Researcher: A phenylalanine on a strand, beside a helix bearing aliphatic side chains and an arginine, marks this site on a STAS-like domain-containing protein from unclassified Clostridium.

The target sequence is: MENEIKLFDVISSNNAETPTQGDLAYNEILPIIRDFLVKEKRFYINFENINNITTAFLNNSIGKLFFELDGKKLEELMAFRGFVNQSQVKTLRHSIANAISLSRVNYKKVSN

The starting nanobody is: EVQLVESGGGLVQAGGSLRLSCVASGIGSNLNDMAWYRQPPGNERDWVATIFYGVISYADSVKGRFTVSRDNAKNTLYLQMNSLEPEDTATYYCWDVSKKIWGQGTLVTVSS

Co-folded model of the target and the binder:
């Protein structure tokens, strides 16, 4: 019923640690997620059974989506589940925040 | 400019319930990375709950009693507070984690 990508099924590992794993995961999930965005379907990326997660992995897997796909649609349609602790959530938050900031095509000067 | 407006606070007897609302408005507003904080009289702001792309986490002191939800169509974040105790007395704030914007707060007073 719900559209879901189980990350464990994508990387076949309890550990999501390396940039290379990230790139491989990205290549597999990108066409699936592109299709969800085109059809305007909400979807989840499920981190169940993933014990270790790094920013290197996340930047190359999920962060890269913001450079290739419509970032506004990603923010509207993409969600997450399956984290077991706050450290994993904080790591993902940092990766997504950085990707959103860097992927915007019109860099604005930061005026504070 | 994103703005956050909390409402729903008031006086309630111990054991009672309240639902707080946080309405987000402005260009770029969304509810993907939000938190609830509370500030008891004379104390610092304490974390209550966070939502990040569907992942919700609670402080131990409120688990099982408070529930975060959102209505994306209304761009509104909710905090359902049940089984309220006098120590829940505080000004409650919503916080946009990514944009670092506070709401003005809504006062909750729980009497014995």
């Amino acid at each position: 019923m719900e559209n879901e990508i189980k990350l464990f099924d994508v990387i076949s590992s309890n550990n999501a640690e390396t940039p290379t794993q990230g790139d491989l995961a990205y290549n597999e999930i990108l066409p699936i997620i592109r299709d969800f965005l085109v059809k305007e379907k909400r979807f989840y990326i499920n981190f169940e059974n993933i014990n270790n997660i790094t920013t290197a992995f996340l930047n190359n897997s999920i962060g890269k989506l913001f450079f290739e796909l419509d970032g506004k649609k990603l923010e509207e349609l993409m969600a997450f589940r399956g984290f077991v602790n706050q450290s994993q959530v904080k790591t993902l938050r940092h990766s997504i925040a950085n990707a959103i900031s860097l992927s915007r095509v019109n860099y604005k000067k930061v005026s504070n | 400019e994103v703005q956050l407006v909390e409402s729903g606070g008031g006086l309630v007897q111990a054991g009672g319930s309240l639902r707080l609302s946080c309405v987000a408005s402005g260009i770029g507003s969304n509810l993907n990375d939000m938190a609830w904080y509370r500030q008891p009289p004379g104390n610092e702001r304490d974390w209550v709950a966070t939502i990040f792309y569907g992942v919700i986490s609670y402080a131990d002191s409120v688990k099982g009693r408070f529930t975060v939800s959102r209505d994306n169509a209304k761009n509104t974040l909710y905090l359902q507070m049940n089984s309220l105790e006098p120590e829940d007395t505080a000004t409650y704030y919503c916080w946009d984690v990514s944009k670092k914007i506070w709401g003005q707060g809504t006062l909750v007073t729980v009497s014995s």

How do they meet?

Modeller: All structures and effects here come from computation, with no experimental measurement. Numbering is sequential along each chain, not by an antibody scheme. In the binder's CDR2, Phe52, Tyr53 and Val55 surround target Phe80, while Asp33 in CDR1 forms a salt bridge with target Arg93.

Researcher: What do T50Y, Y53F, V55A and S57T do in CDR2?

Modeller: Their predicted effect is positive, and this variant becomes the template for further substitutions. Tyr50 hydrogen-bonds to target Arg93, which threonine only grazed, and touches target Val89. Phe53 keeps its backbone hydrogen bond to target Phe80 and adds Met78 and Ile100. Ala55 trades target Phe80 for Val89, and Thr57 replaces a hydrogen bond to target Gln86 with packing on Gln86 and Val89. Broader nonpolar coverage may help, but no substitution is isolated.

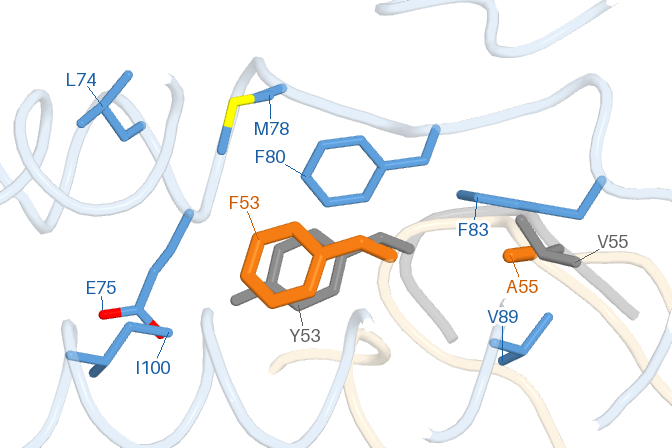
Y53F and V55A near target Met78, Phe80, Val89 and Ile100, with old side chains gray, new ones orange and target residues blue. The close-ups each come from a single predicted structure, whose polar contacts are dashed; the discussion ignores those that don't recur across predictions.

Researcher: And larger side chains in that loop, A55L and T57Y?

Modeller: They are predicted to be very damaging. Leu55 adds target Phe80 and Arg81, while Tyr57 keeps threonine's partners. However, binder Tyr50 loses target Val89, binder Trp47 loses target Gln86, and binder Arg70 approaches the like-charged target Arg42. The extra bulk may shift the nanobody.

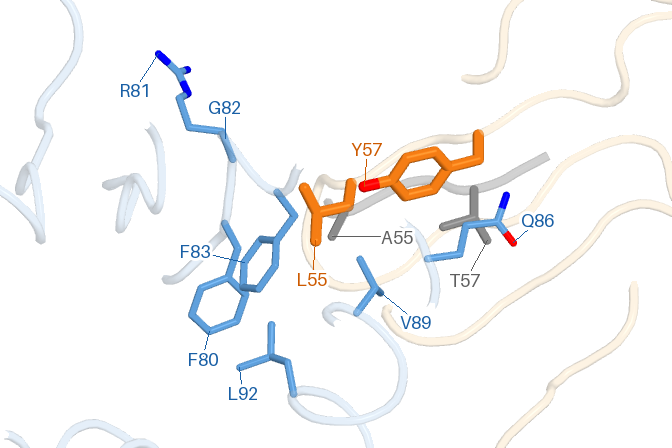
A55L and T57Y near target Phe80, Arg81, Gln86 and Val89.

Researcher: What about adding charges with N30K, Y50E and F52E?

Modeller: The predicted effect is strongly negative, with no reliable placement of the binder. In the template, Asn30 hydrogen-bonds to target Glu75, and both rings lie against the target helix. Glutamates might complement target Arg93, but probably suit its nonpolar neighbours poorly.

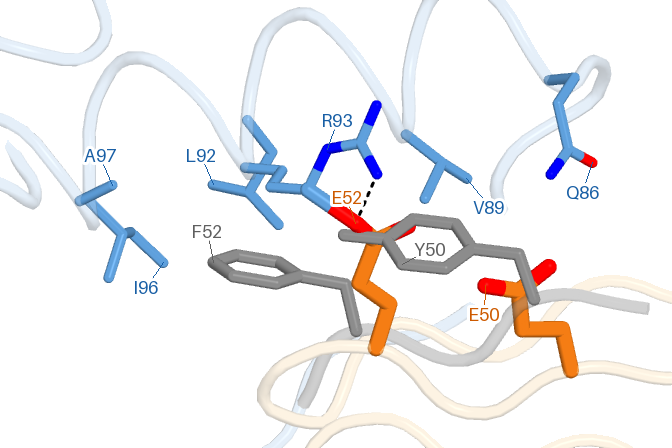
F52E and Y50E beside target Val89, Leu92, Arg93 and Ile96.

Researcher: How do F52Q and A55S fare with V97I in CDR3?

Modeller: They are expected to reduce affinity sharply, and the pose becomes uncertain. Phe52 covers target Leu92, Arg93 and Ile96, and Ala55 meets target Phe83 and Val89, so polar replacements plausibly sacrifice hydrophobic packing. Binder Val97 has little contact to lose.

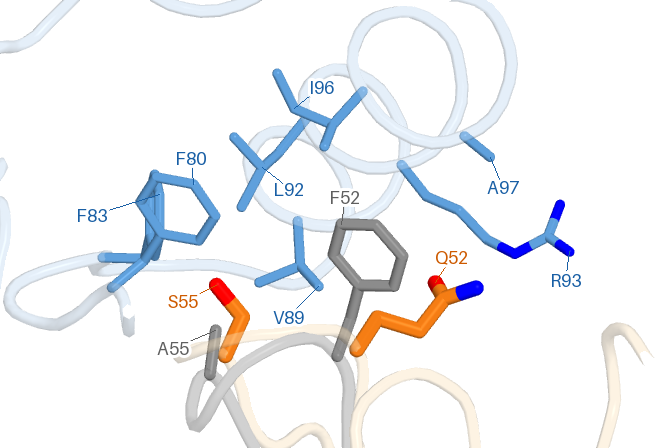
F52Q and A55S, overlaid on the template pose, near target Phe83, Val89 and Ile96.

Researcher: What follows from D33S, F52R and F53L?

Modeller: This variant is predicted to be highly damaging. Its contacts cannot be assigned, but it removes the acid paired with target Arg93, puts a positive charge near that arginine and discards two packing rings.

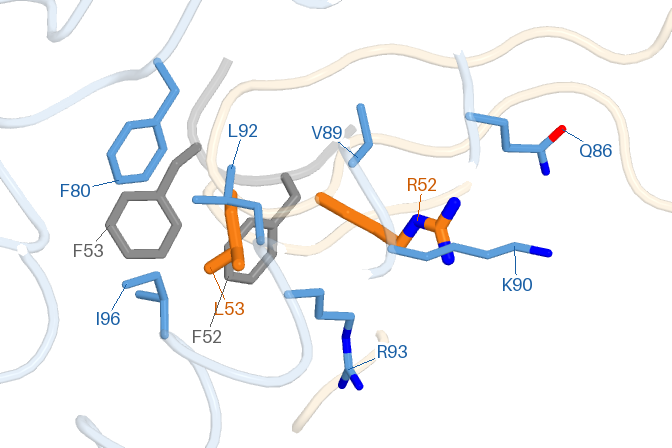
F53L and F52R, overlaid on the template pose, near target Phe80, Arg93 and Ile96.

Researcher: Suppose the side chains shrink, with F52L and A55G?

Modeller: The predicted effect is again strongly negative, leaving no dependable pose. Leucine is hydrophobic but may not cover the helix as a ring does. Glycine removes the methyl facing target Phe83 and Val89 and could loosen the loop.

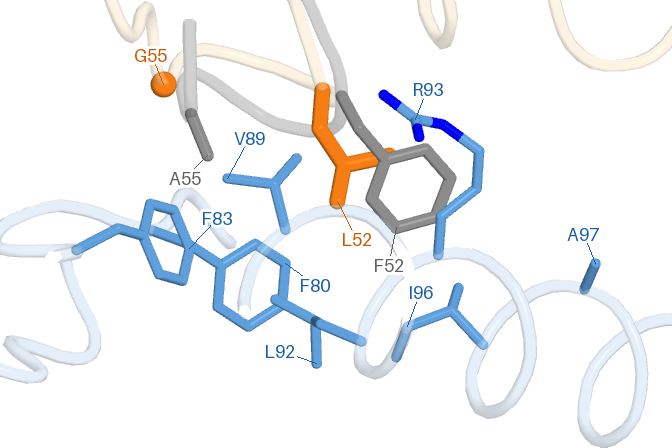
F52L and A55G near target Phe83, Val89, Leu92 and Ile96.

Researcher: What of I56E in CDR2 and S98W in CDR3?

Modeller: The pair is expected to enhance affinity and joins the template. Ser98 only brushed target Arg93, whereas Trp98 lies against Ala97, Ile100 and Ser101 farther along the target helix. Glu56 grazes target Gln86, where isoleucine had no steady partner, and Gln86 exchanges its contact with binder Trp47 for a hydrogen bond with the backbone of binder Tyr58. The broad indole seems the likelier contributor, though the two are not separated.

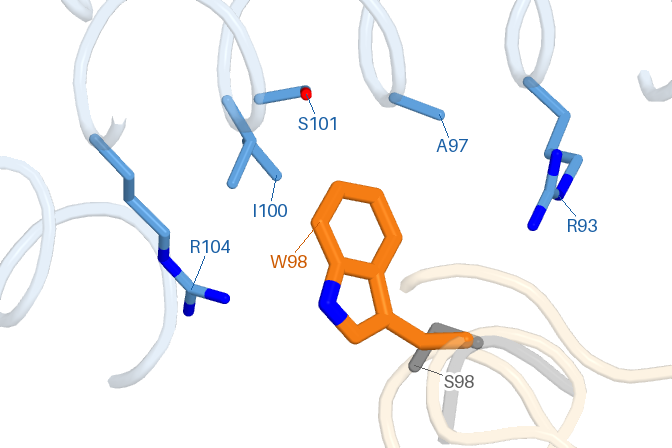
S98W beside target Ala97, Ile100 and Ser101.

Researcher: And G54F with Y58H, both in CDR2?

Modeller: They are predicted to be severely damaging, and no trustworthy complex emerges. Gly54 scarcely reaches target Phe80, and a ring there may crowd the strand or strain the loop. Tyr58 bonds through its backbone, so the contacts leave histidine's role unexplained.

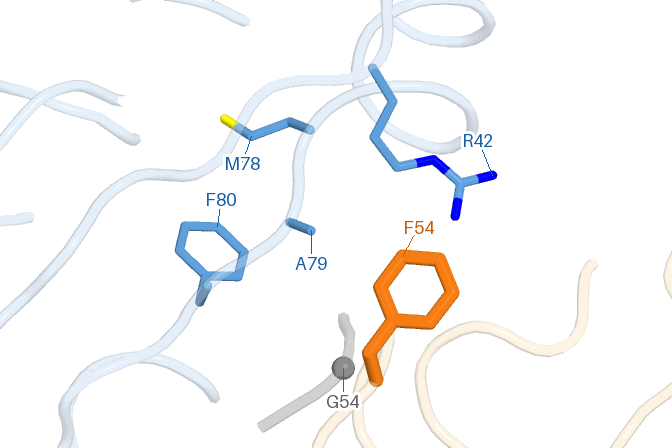
G54F near target Arg42, Met78, Ala79 and Phe80.

Researcher: How does the variant with N30R, F53L, T57N and W98S compare?

Modeller: It is expected to reduce affinity greatly. Leu53 keeps the backbone bond but loses target Ile96 and Ile100, and Ser98 gives up tryptophan's patch on the helix. Arg30 sits near target Lys72 and Arg104, both positive, while Asn57 retains threonine's partners. Lost packing and repulsion could both contribute.

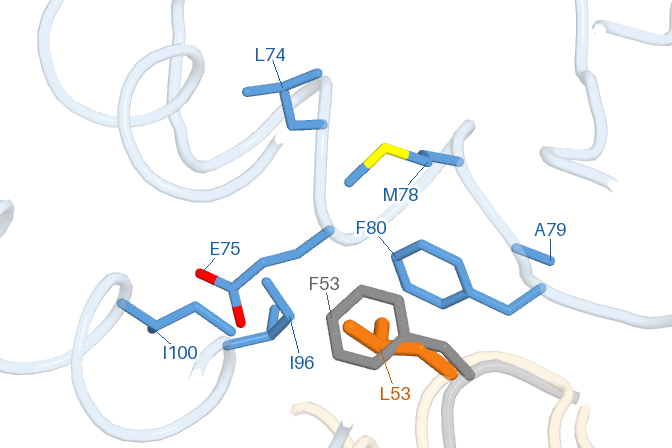
F53L among target Glu75, Phe80, Ile96 and Ile100.

Researcher: What happens with D33Y, F53K and G54S?

Modeller: A large negative effect is predicted, without a credible pose. Tyrosine cannot keep the salt bridge to target Arg93, and lysine would bring charge against target Phe80, Ile96 and Ile100. Serine's share is unclear.

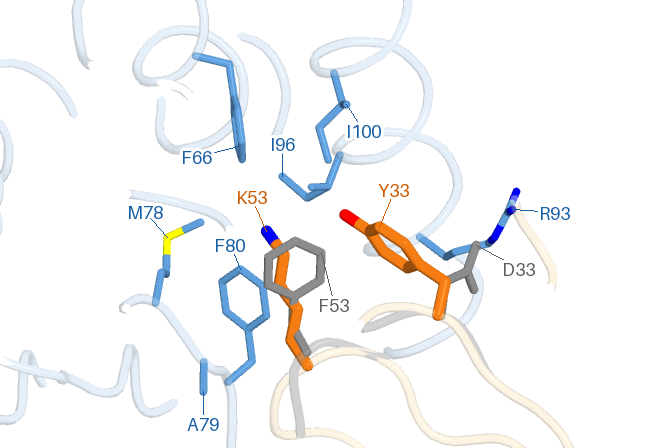
F53K and D33Y, overlaid on the template pose, near target Phe80, Arg93 and Ile100.

Researcher: And F52I, F53L, T57D and W98S together?

Modeller: They are predicted to be very damaging, and the binder's position is unresolved. Three aromatic side chains facing the helix disappear at once, probably leaving it poorly covered. Aspartate also puts charge where Thr57 meets target Gln86 and Val89.

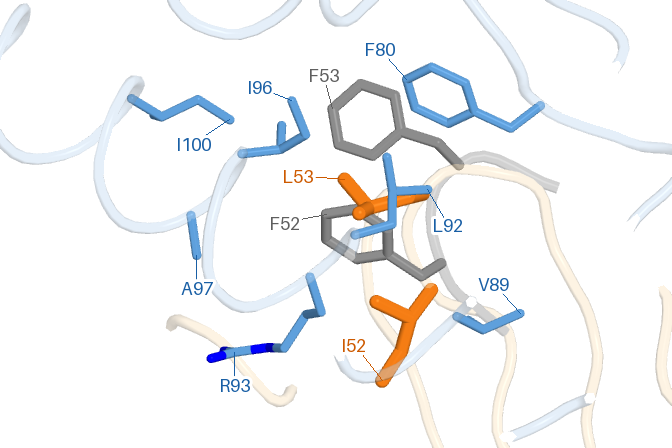
F53L and F52I, overlaid on the template pose, near target Phe80, Leu92 and Ile96.

Researcher: What about one substitution per loop, L31T, G54D and V97Q?

Modeller: This combination is predicted to be advantageous and becomes the template. Where glycine made little contact, Asp54 hydrogen-bonds to target Tyr44 and rests against Tyr44 and Ala79. Binder position 31 still has no steady partner, and position 97 still only skims target Arg93. That points to Asp54, although indirect effects of the others remain possible.

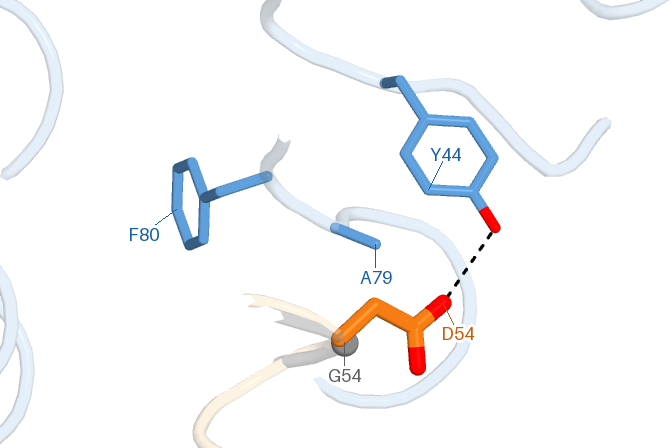
G54D beside target Tyr44, Ala79 and Phe80.

Researcher: How do Y50F, F52L, F53L and A55K fare?

Modeller: They are expected to reduce affinity substantially, with no convincing arrangement of the complex. Phe50 lacks the hydroxyl for bonding to target Arg93, leucines replace two packing rings, and lysine probably fits poorly against target Phe83 and Val89.

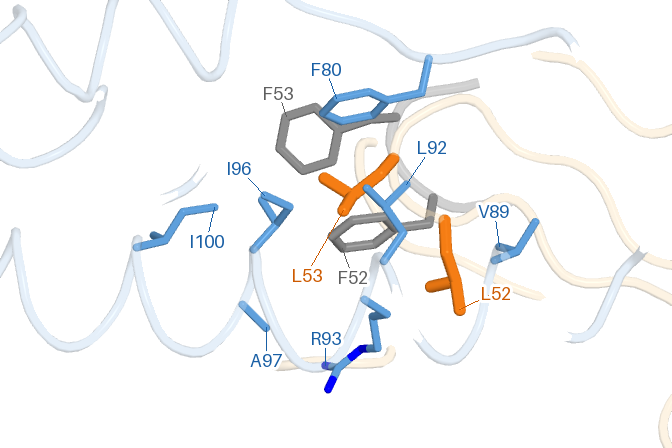
F53L and F52L, overlaid on the template pose, near target Phe80, Arg93 and Ile96.

Researcher: What do F52Y, F53L and D54E give?

Modeller: The predicted effect is strongly negative. Tyr52 keeps phenylalanine's partners, and Glu54 gains a salt bridge to target Arg42 but loses the hydrogen bond to Tyr44. Leu53 loses target Glu75 and Ile100, binder Trp98 also leaves Ile100, and binder Asn32 and Tyr58 lose their hydrogen bonds. The new charge pair apparently cannot compensate.

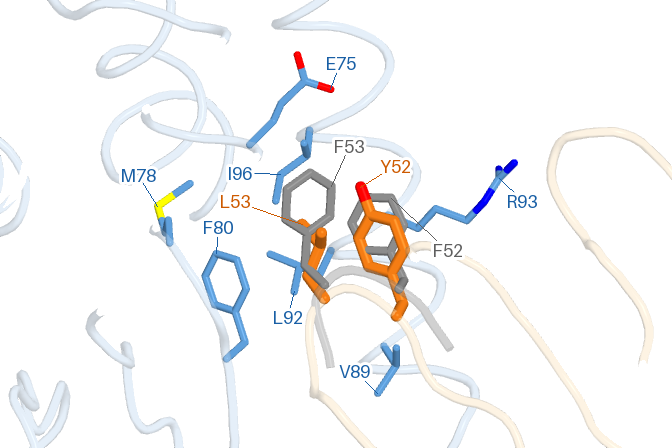
F53L and F52Y near target Glu75, Phe80, Arg93 and Ile96.

Researcher: And D54E paired with N32M in CDR1?

Modeller: That is predicted to be highly damaging too, and the new contacts are uncertain. Methionine cannot reproduce Asn32's hydrogen bond to the backbone of target Glu75, and glutamate may be too long to bond with target Tyr44 as aspartate does.

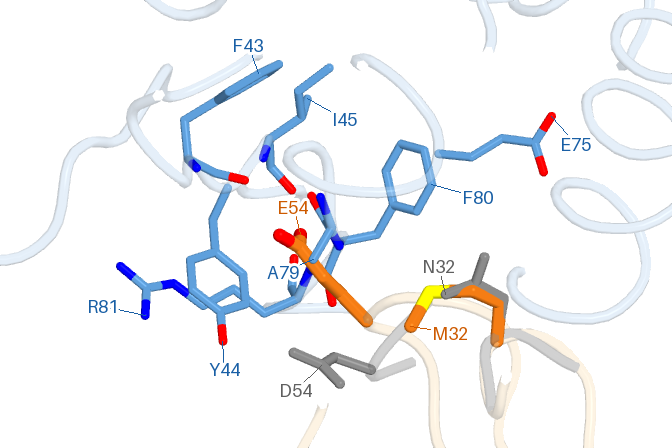
D54E and N32M, overlaid on the template pose, near target Tyr44, Glu75 and Ala79.

Researcher: What about D33Y, F52L, A55V and T57D?

Modeller: They are expected to reduce affinity markedly, and no pose is well supported. The salt bridge and the ring against target Arg93 both go, while added bulk and charge arrive beside target Val89. Any of these could be responsible.

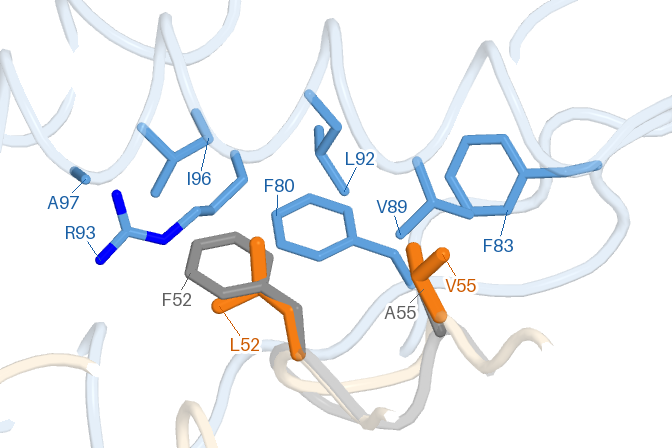
F52L and A55V, overlaid on the template pose, near target Phe83, Val89 and Arg93.

Researcher: Which design is best overall?

Modeller: The template carrying L31T, T50Y, Y53F, G54D, V55A, I56E, S57T, V97Q and S98W. Its predicted advantage over the start is large, and its interface is modelled with confidence.

Its sequence is: EVQLVESGGGLVQAGGSLRLSCVASGIGSNTNDMAWYRQPPGNERDWVAYIFFDAETYADSVKGRFTVSRDNAKNTLYLQMNSLEPEDTATYYCWDQWKKIWGQGTLVTVSS

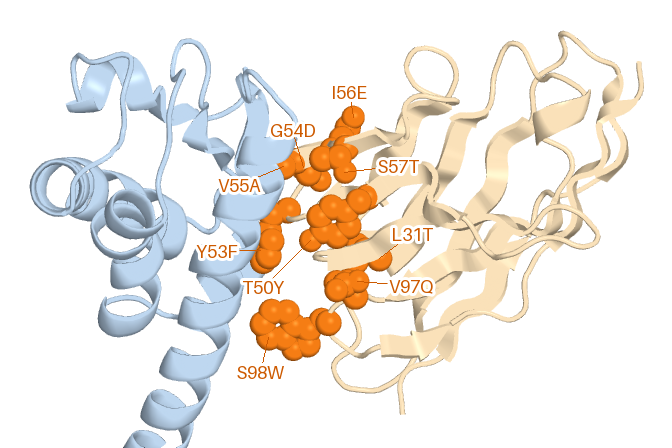
The final complex, with the target pale blue, the binder pale orange and side chains that differ from the start as orange spheres.

Researcher: What does this target want from a binder?

Modeller: The predictions favor aromatic coverage of its helix and strand: Tyr50 against target Val89 and Arg93, Phe52 over target Leu92, Arg93 and Ile96, Phe53 against target Phe80 and Ile100, and Trp98 on target Ala97 and Ile100. Compact Ala55 and Thr57 suit the surface around target Val89.

Around this core they favor short polar side chains, with Asn32, Asp33 and Asp54 meeting target Glu75, Arg93 and Tyr44 respectively, plus backbone bonds from binder positions 53 and 58. They disfavor variants that remove the rings at 52 or 53, put charge on the nonpolar patch, or place bulky residues at 54, 55 or 57. Because the substitutions come in groups, each positional preference remains an inference.